Mutating a helical minibinder against a DUF2147 protein

The target is a DUF2147 domain-containing protein from Pseudomonadota, and the sequence shown may cover only one domain of it.

Target sequence: MGSRFRRTVLALLATGAACAPALAADPAGVWLTETGSSKVRIAPCGGGFCGTIISAPGKGLDAKNPDPALRGRSVVGVQILDARQPEGGGFSGSLYNPNDGKTYSGSLKLTGPDSLEVSGCVMSVFCKRQTWTRVK

The site has two parts. One is the N-terminal helical region, which presents Arg4, Phe5, Arg6, Thr8, Val9 and Leu12, with Ser3 just before it. The other is a patch of strands and loops that includes Asp100, Lys102, Thr103, Tyr104 and the stretch from Val122 to Lys128. The binder is a helical protein of 92 residues.

Starting binder: SNEEEKEEFKRRVKMVLMILLKAYREAKEEGLLDEWRKLMKDFADYPVVRERKEELEEILKEFYEEQSKKLGGEELKDLKEMYKEMMEFLKQ

Every structure and every change in binding described here comes from computation, and none has been checked by experiment. Each mutant is compared with the parent sequence, meaning the best design up to that point. All mutations are in the binder.

Mutant 1. E26Q removes the charge from a helix 1 glutamate that lies against target Arg4 and Phe5 and hydrogen bonds to Thr8. Predicted binding is essentially unchanged, and the parent sequence stays. Gln26 makes no lasting contact. Binder Lys22 also loses its bond to Thr8, and binder Val16 and Leu20 leave target Leu12. These losses do not show in the outcome.

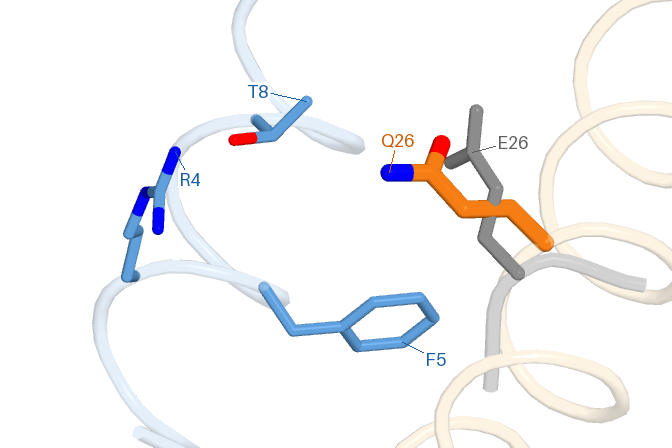
E26Q beside target Arg4, Phe5 and Thr8, with the old side chain in gray, the new one in orange and target residues in blue. These views use one predicted model apiece and draw its polar contacts as dashes; the text goes by what most predictions agree on, which may be fewer bonds.

Mutant 2. R12E reverses the charge of a helix 1 arginine that hydrogen bonds to the backbone of target Ser124. The mutant is a poorer predicted binder and is dropped. It has no reliable placement on the target, so any reason is tentative, but glutamate cannot donate a hydrogen bond as arginine does.

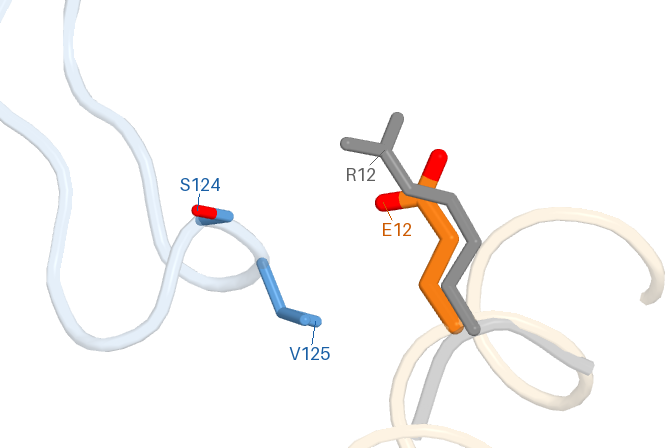
R12E overlaid on the parent's pose, near target Ser124 and Val125.

Mutant 3. P47E replaces the proline at the start of helix 3, which rests against target Asp100. This gives a far poorer predicted binder with no dependable pose, and proline is kept. A carboxylate here would probably repel Asp100, and the rigid proline may also help shape the turn into the helix.

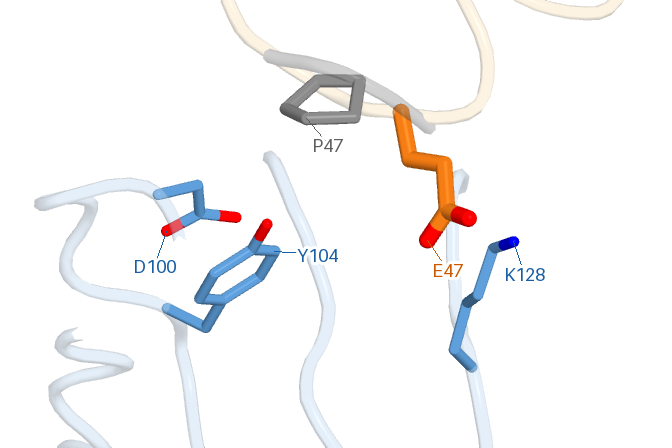
P47E superposed on the parent's pose, with target Asp100, Tyr104 and Lys128.

Mutant 4. R52W puts an aromatic ring in place of a helix 3 arginine that leans on target Phe126. It is neither a better nor a poorer predicted binder, so Arg52 remains. Trp52 touches the same phenylalanine, while binder Arg12 loses its bond to target Ser124. Either large side chain seems able to cover this side of the ring.

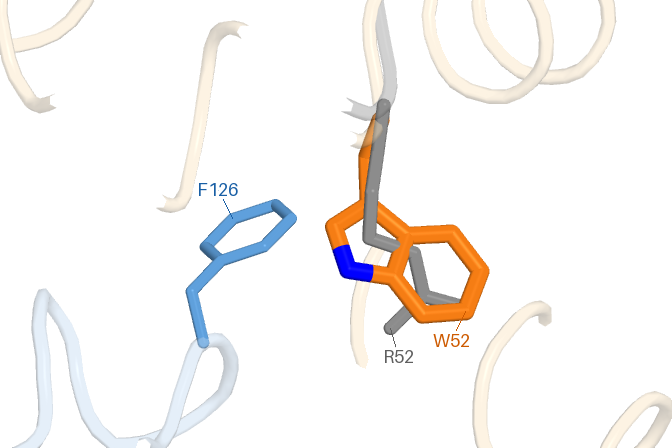
R52W next to target Phe126.

Mutant 5. L56H changes another helix 3 neighbor of target Phe126. The result is a poorer predicted binder, which is set aside. His56 still meets Phe126, and binder Val13 gains contact with that ring as Arg52 loses it. The polar imidazole is probably a less suitable partner for phenylalanine than leucine is.

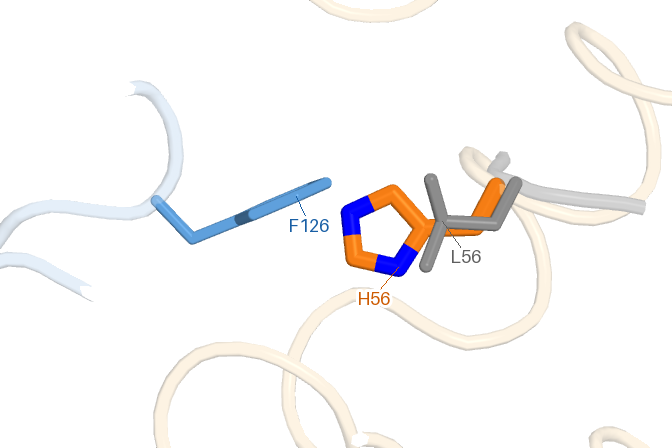
L56H alongside target Phe126.

Mutant 6. E29W swaps a helix 1 glutamate, salt-bridged to target Arg4, for tryptophan. The mutant is a far poorer predicted binder and goes no further. Its position on the target is uncertain. Losing the charge pair is a plausible cause, though the added bulk could matter as well.

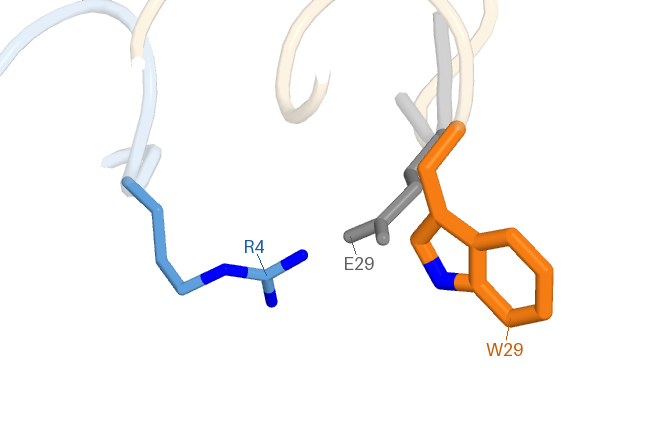
E29W laid onto the parent's pose, facing target Arg4.

Mutant 7. L32E introduces a charge in helix 2, where leucine sits against target Phe5. This is a better predicted binder and becomes the parent sequence. Glu32 keeps the Phe5 contact, hydrogen bonds to target Ser3 and forms a salt bridge with target Arg6, which binder Glu35 gives up. Elsewhere, binder Val16 and Leu20 reach target Met123, and the bond from Arg12 to target Ser124 disappears. Glutamate likely suits this spot because its methylenes can lie on the ring while its carboxylate serves the polar neighbors.

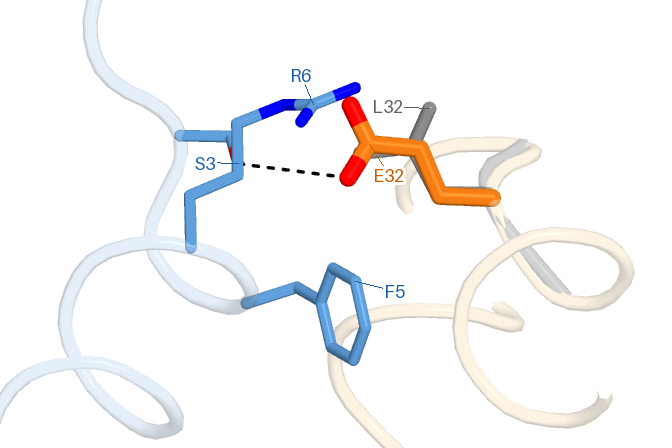
L32E among target Ser3, Phe5 and Arg6.

Mutant 8. D42W replaces a helix 2 aspartate that forms a salt bridge with target Lys102. It is a poorer predicted binder, so Asp42 is retained. Trp42 contacts target Leu13 and Val122, and binder Val48 gains target Tyr104. However, binder Val16 and Leu20 come away from Met123, and Glu32 loses its bond to Ser3. The new nonpolar contacts apparently do not repay these losses and the missing salt bridge.

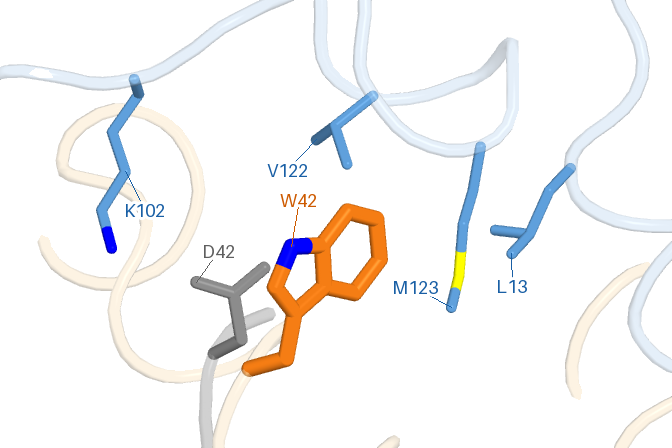
D42W with target Leu13, Lys102, Val122 and Met123.

Mutant 9. E51D shortens a helix 3 glutamate that only grazes target Lys128. The mutant is a poorer predicted binder and is not kept. Asp51 has no persistent contact with the target. Its shorter reach may weaken the attraction to the lysine, and aspartate is also less favorable in a helix.

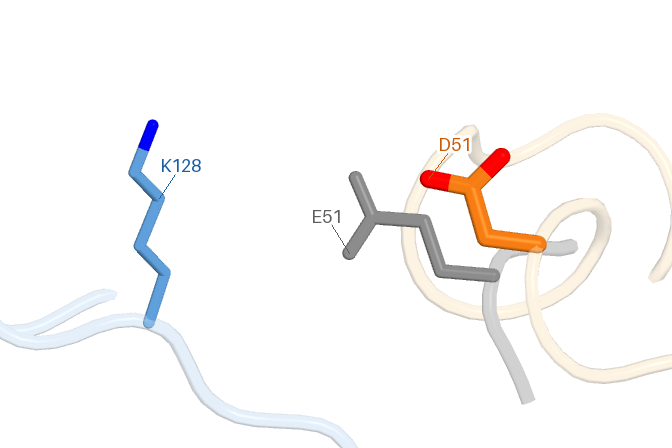
E51D near target Lys128.

Mutant 10. K22R exchanges one basic residue for another in helix 1, where lysine hydrogen bonds to target Thr8. Predicted binding is about level, and Lys22 stays. Arg22 merely brushes Thr8, which suggests that this hydrogen bond contributes little.

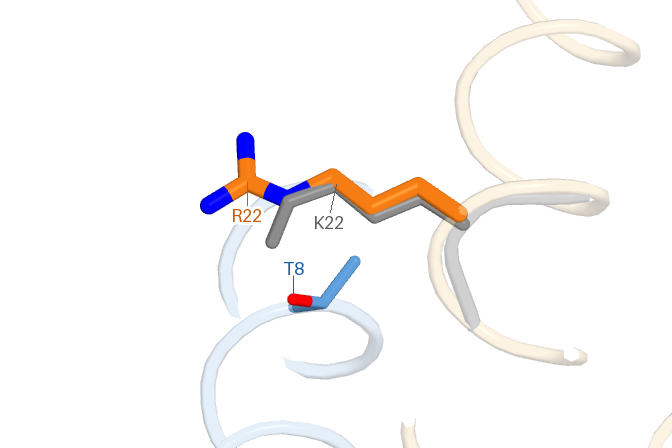
K22R beside target Thr8.

Mutant 11. Y46F removes the hydroxyl from the tyrosine in the loop between helices 2 and 3. That residue nestles against target Lys102, Tyr104 and Val122 and hydrogen bonds to the Thr103 backbone. The change makes a far poorer predicted binder, and tyrosine is kept. Phe46 lies instead against target Phe126, Cys127 and Lys128, and the wider interface shifts: binder Arg12 and Met15 engage Met123 as Leu20 and Leu39 leave it, and Val16 replaces Phe9 at Phe126. The hydroxyl probably fixes the ring in place and so helps to position the whole binder.

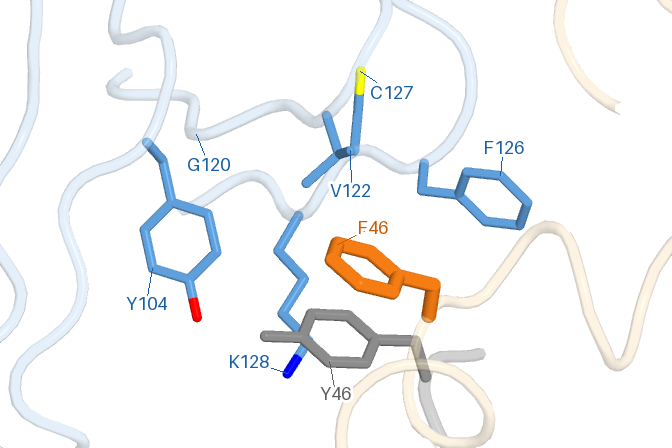
Y46F with the parent overlaid on the mutant's pose, showing target Tyr104, Gly120, Val122, Phe126, Cys127 and Lys128.

Mutant 12. E26Y places an aromatic residue where glutamate contacts target Arg4, Phe5 and Thr8. The mutant is a comparable predicted binder, and the parent sequence stands. Of those partners, Tyr26 keeps only Phe5. Binder Val16 and Leu20 lose target Leu12, Val16 and Ile19 gain Leu13, and Lys22 loses its bond to Thr8 while Arg12 regains Ser124. With glutamine also tolerated, position 26 appears not to need its charge.

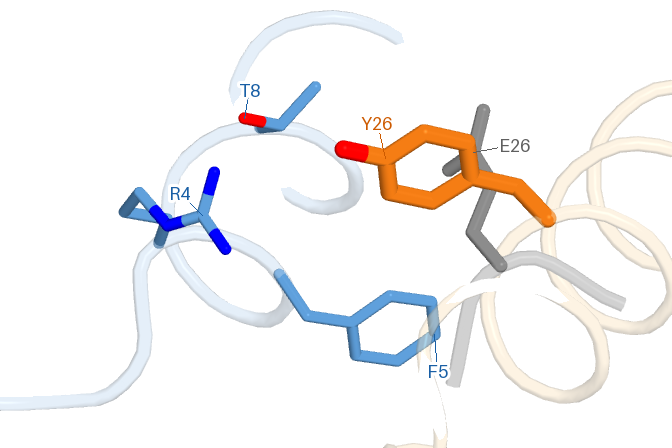
E26Y against target Arg4, Phe5 and Thr8.

Mutant 13. Y46E substitutes glutamate for the loop tyrosine that contacts target Lys102, Thr103, Tyr104 and Val122. A far poorer predicted binder results, with no trustworthy pose, and it is discarded. Although Lys102 is nearby, a negative charge does not seem to stand in for the ring. Taken with Y46F, this suggests that the site needs both ring and hydroxyl.

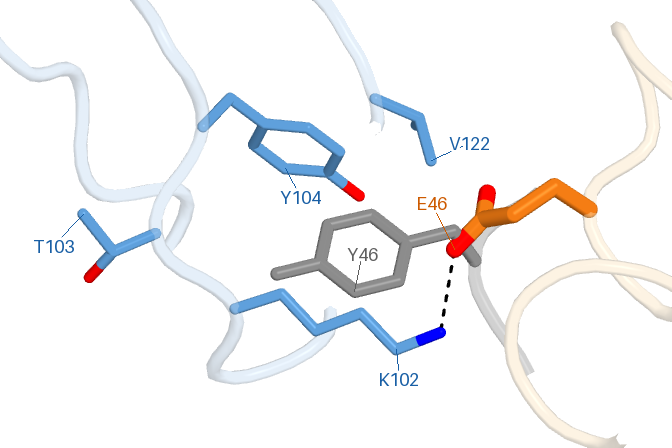
Y46E with target Lys102, Thr103, Tyr104 and Val122.

Mutant 14. F43W enlarges a helix 2 aromatic residue that sits against target Val122, Met123 and Phe126. Predicted binding hardly moves, so Phe43 is kept. Trp43 holds on to Val122 and Met123 and reaches target Val9 and Leu12, but no longer touches Phe126. Binder Leu20 loses Met123, and Arg52 loses Phe126. The larger ring seems to trade one set of hydrophobic contacts for another.

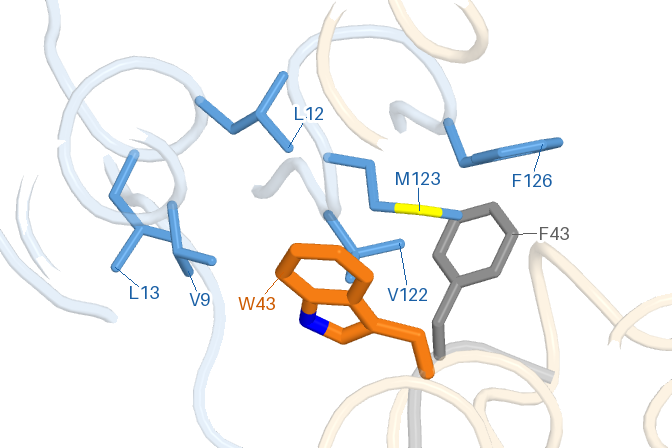
F43W surrounded by target Val9, Leu12, Leu13, Val122, Met123 and Phe126.

Mutant 15. E30A trims a helix 1 glutamate that lies against target Arg4, forms a salt bridge with it and hydrogen bonds to the backbone of Arg4 and Phe5. The mutant is a similar predicted binder and is not adopted. Ala30 has no stable contact, and binder Leu20, Lys22 and Glu32 lose their links to target Met123, Thr8 and Arg6, respectively. The contacts do not explain why so much can go at no evident cost.

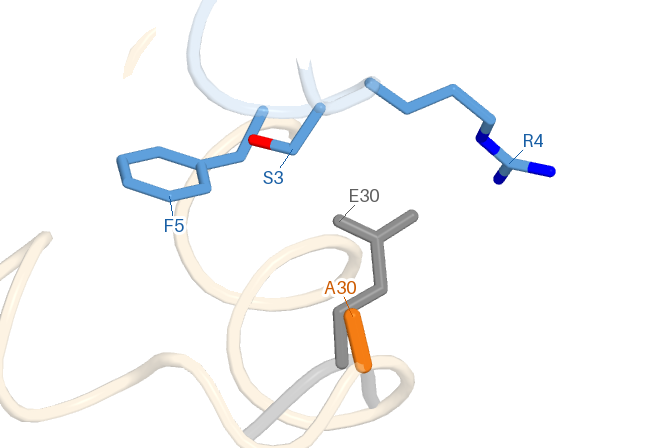
E30A near target Ser3, Arg4 and Phe5.

Mutant 16. A44F adds a large ring at a helix 2 position that has no regular contact with the target. It is a better predicted binder and takes over as the parent sequence, carrying L32E with it. Phe44 does not engage the target either, and the only new contact is between binder Val48 and target Tyr104. The benefit may be indirect, perhaps through packing within the binder, but the contacts leave the cause open.

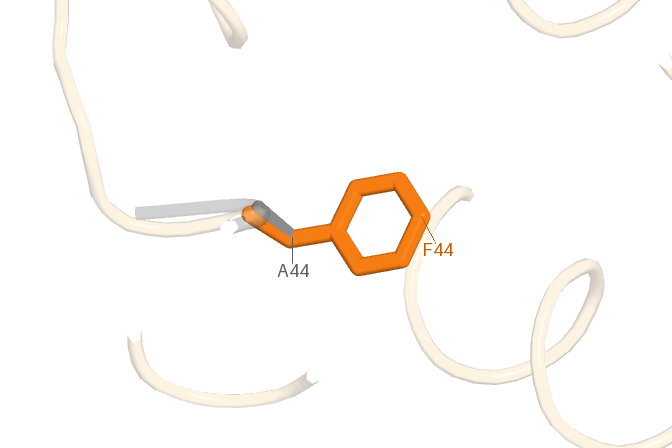
A44F, with no target residue close enough to be drawn.

Mutant 17. Y46E is now made in the parent sequence containing Phe44, again replacing the tyrosine at target Lys102, Thr103, Tyr104 and Val122. Once more the mutant is a far poorer predicted binder without a reliable pose, and it is dropped. Whatever Phe44 contributes, it does not appear to make the tyrosine dispensable.

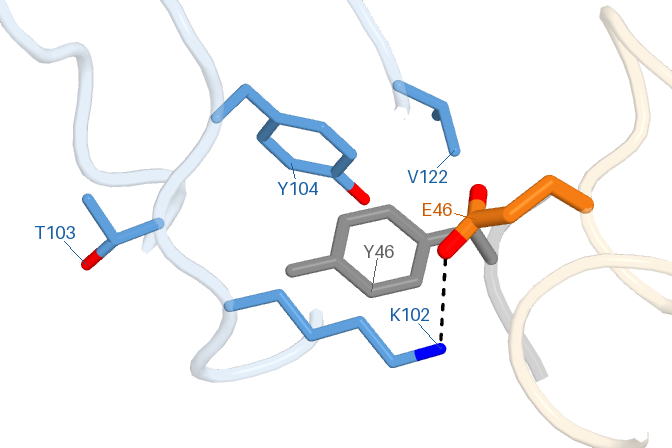
Y46E in the Phe44 background, with target Lys102, Thr103, Tyr104 and Val122.

Mutant 18. V16L lengthens a helix 1 side chain that touches target Leu12 and Met123. This yields a better predicted binder, and the mutation joins L32E and A44F in the parent sequence. Leu16 keeps both contacts and adds target Val125. Its extra reach likely fills the hydrophobic space between the two parts of the site, and leucine also favors a helix more than valine does.

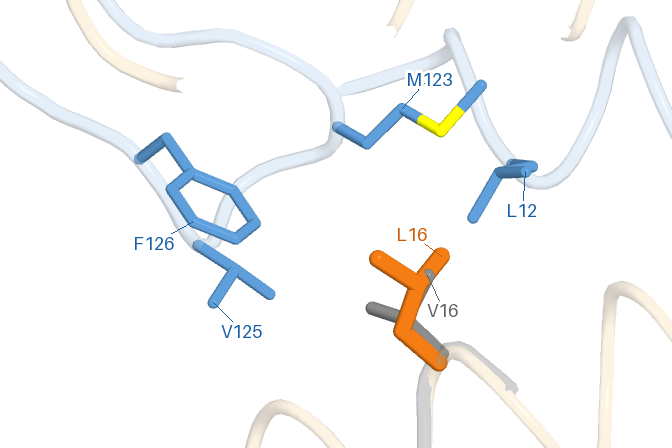
V16L among target Leu12, Met123, Val125 and Phe126.

Mutant 19. V49S puts a small polar residue in helix 3, where valine presses on target Phe126. The mutant is a far poorer predicted binder, so valine stays. Ser49 makes only glancing contact with Val122 and Phe126. Binder Leu16 gains Phe126 and Arg12 bonds to the Ser124 backbone, while Glu32 loses its bond to Ser3. Serine probably leaves the phenylalanine poorly covered, and the adjustments elsewhere do not compensate.

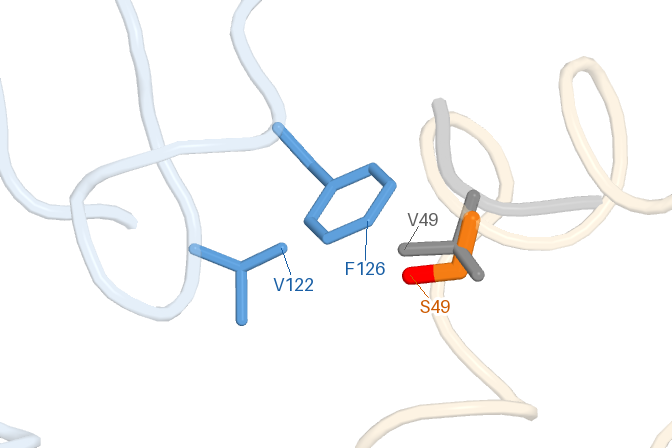
V49S beside target Val122 and Phe126.

The best design overall is mutant 18, which combines V16L, L32E and A44F. It is a far better predicted binder than the starting design, and its interface is modelled with confidence.

Final binder: SNEEEKEEFKRRVKMLLMILLKAYREAKEEGELDEWRKLMKDFFDYPVVRERKEELEEILKEFYEEQSKKLGGEELKDLKEMYKEMMEFLKQ

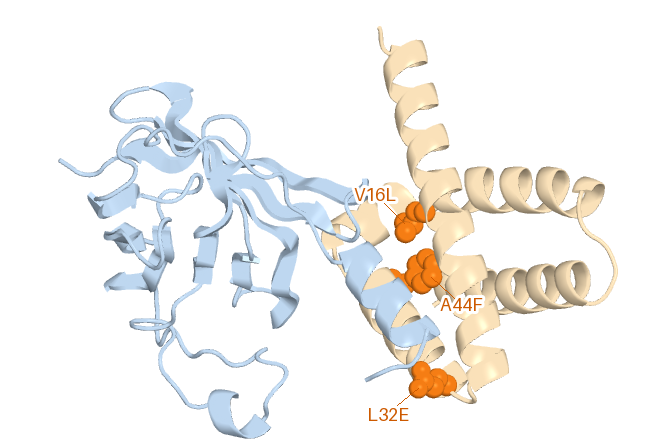
The final complex, with the target in pale blue, the binder in pale orange and the side chains that differ from the start as orange spheres.

For this target, the predictions favor a hydrophobic center with matched charges around it. Binder Tyr46 appears to be an anchor, with its ring against target Lys102, Tyr104 and Val122 and a hydrogen bond to the Thr103 backbone. Target Phe126 is best met by nonpolar side chains at binder positions 49 and 56, with either phenylalanine or tryptophan nearby at 43. Leucine is favored over valine at 16, where it spans target Leu12, Met123 and Val125. Phenylalanine is favored over alanine at 44, though it has no steady contact with the target.

Around this center, the predictions favor acidic binder residues facing the target's basic ones: Glu29 at Arg4, Glu32 at Arg6, Asp42 at Lys102 and Glu51 at Lys128. Binder positions 22, 26, 30 and 52 tolerate the substitutions tried, without predicted gain. The changes to avoid are replacing Tyr46, even with phenylalanine, putting serine at 49 or histidine at 56, introducing glutamate at Arg12 or Pro47, shortening Glu51, and trading the salt bridges at 29 and 42 for tryptophan.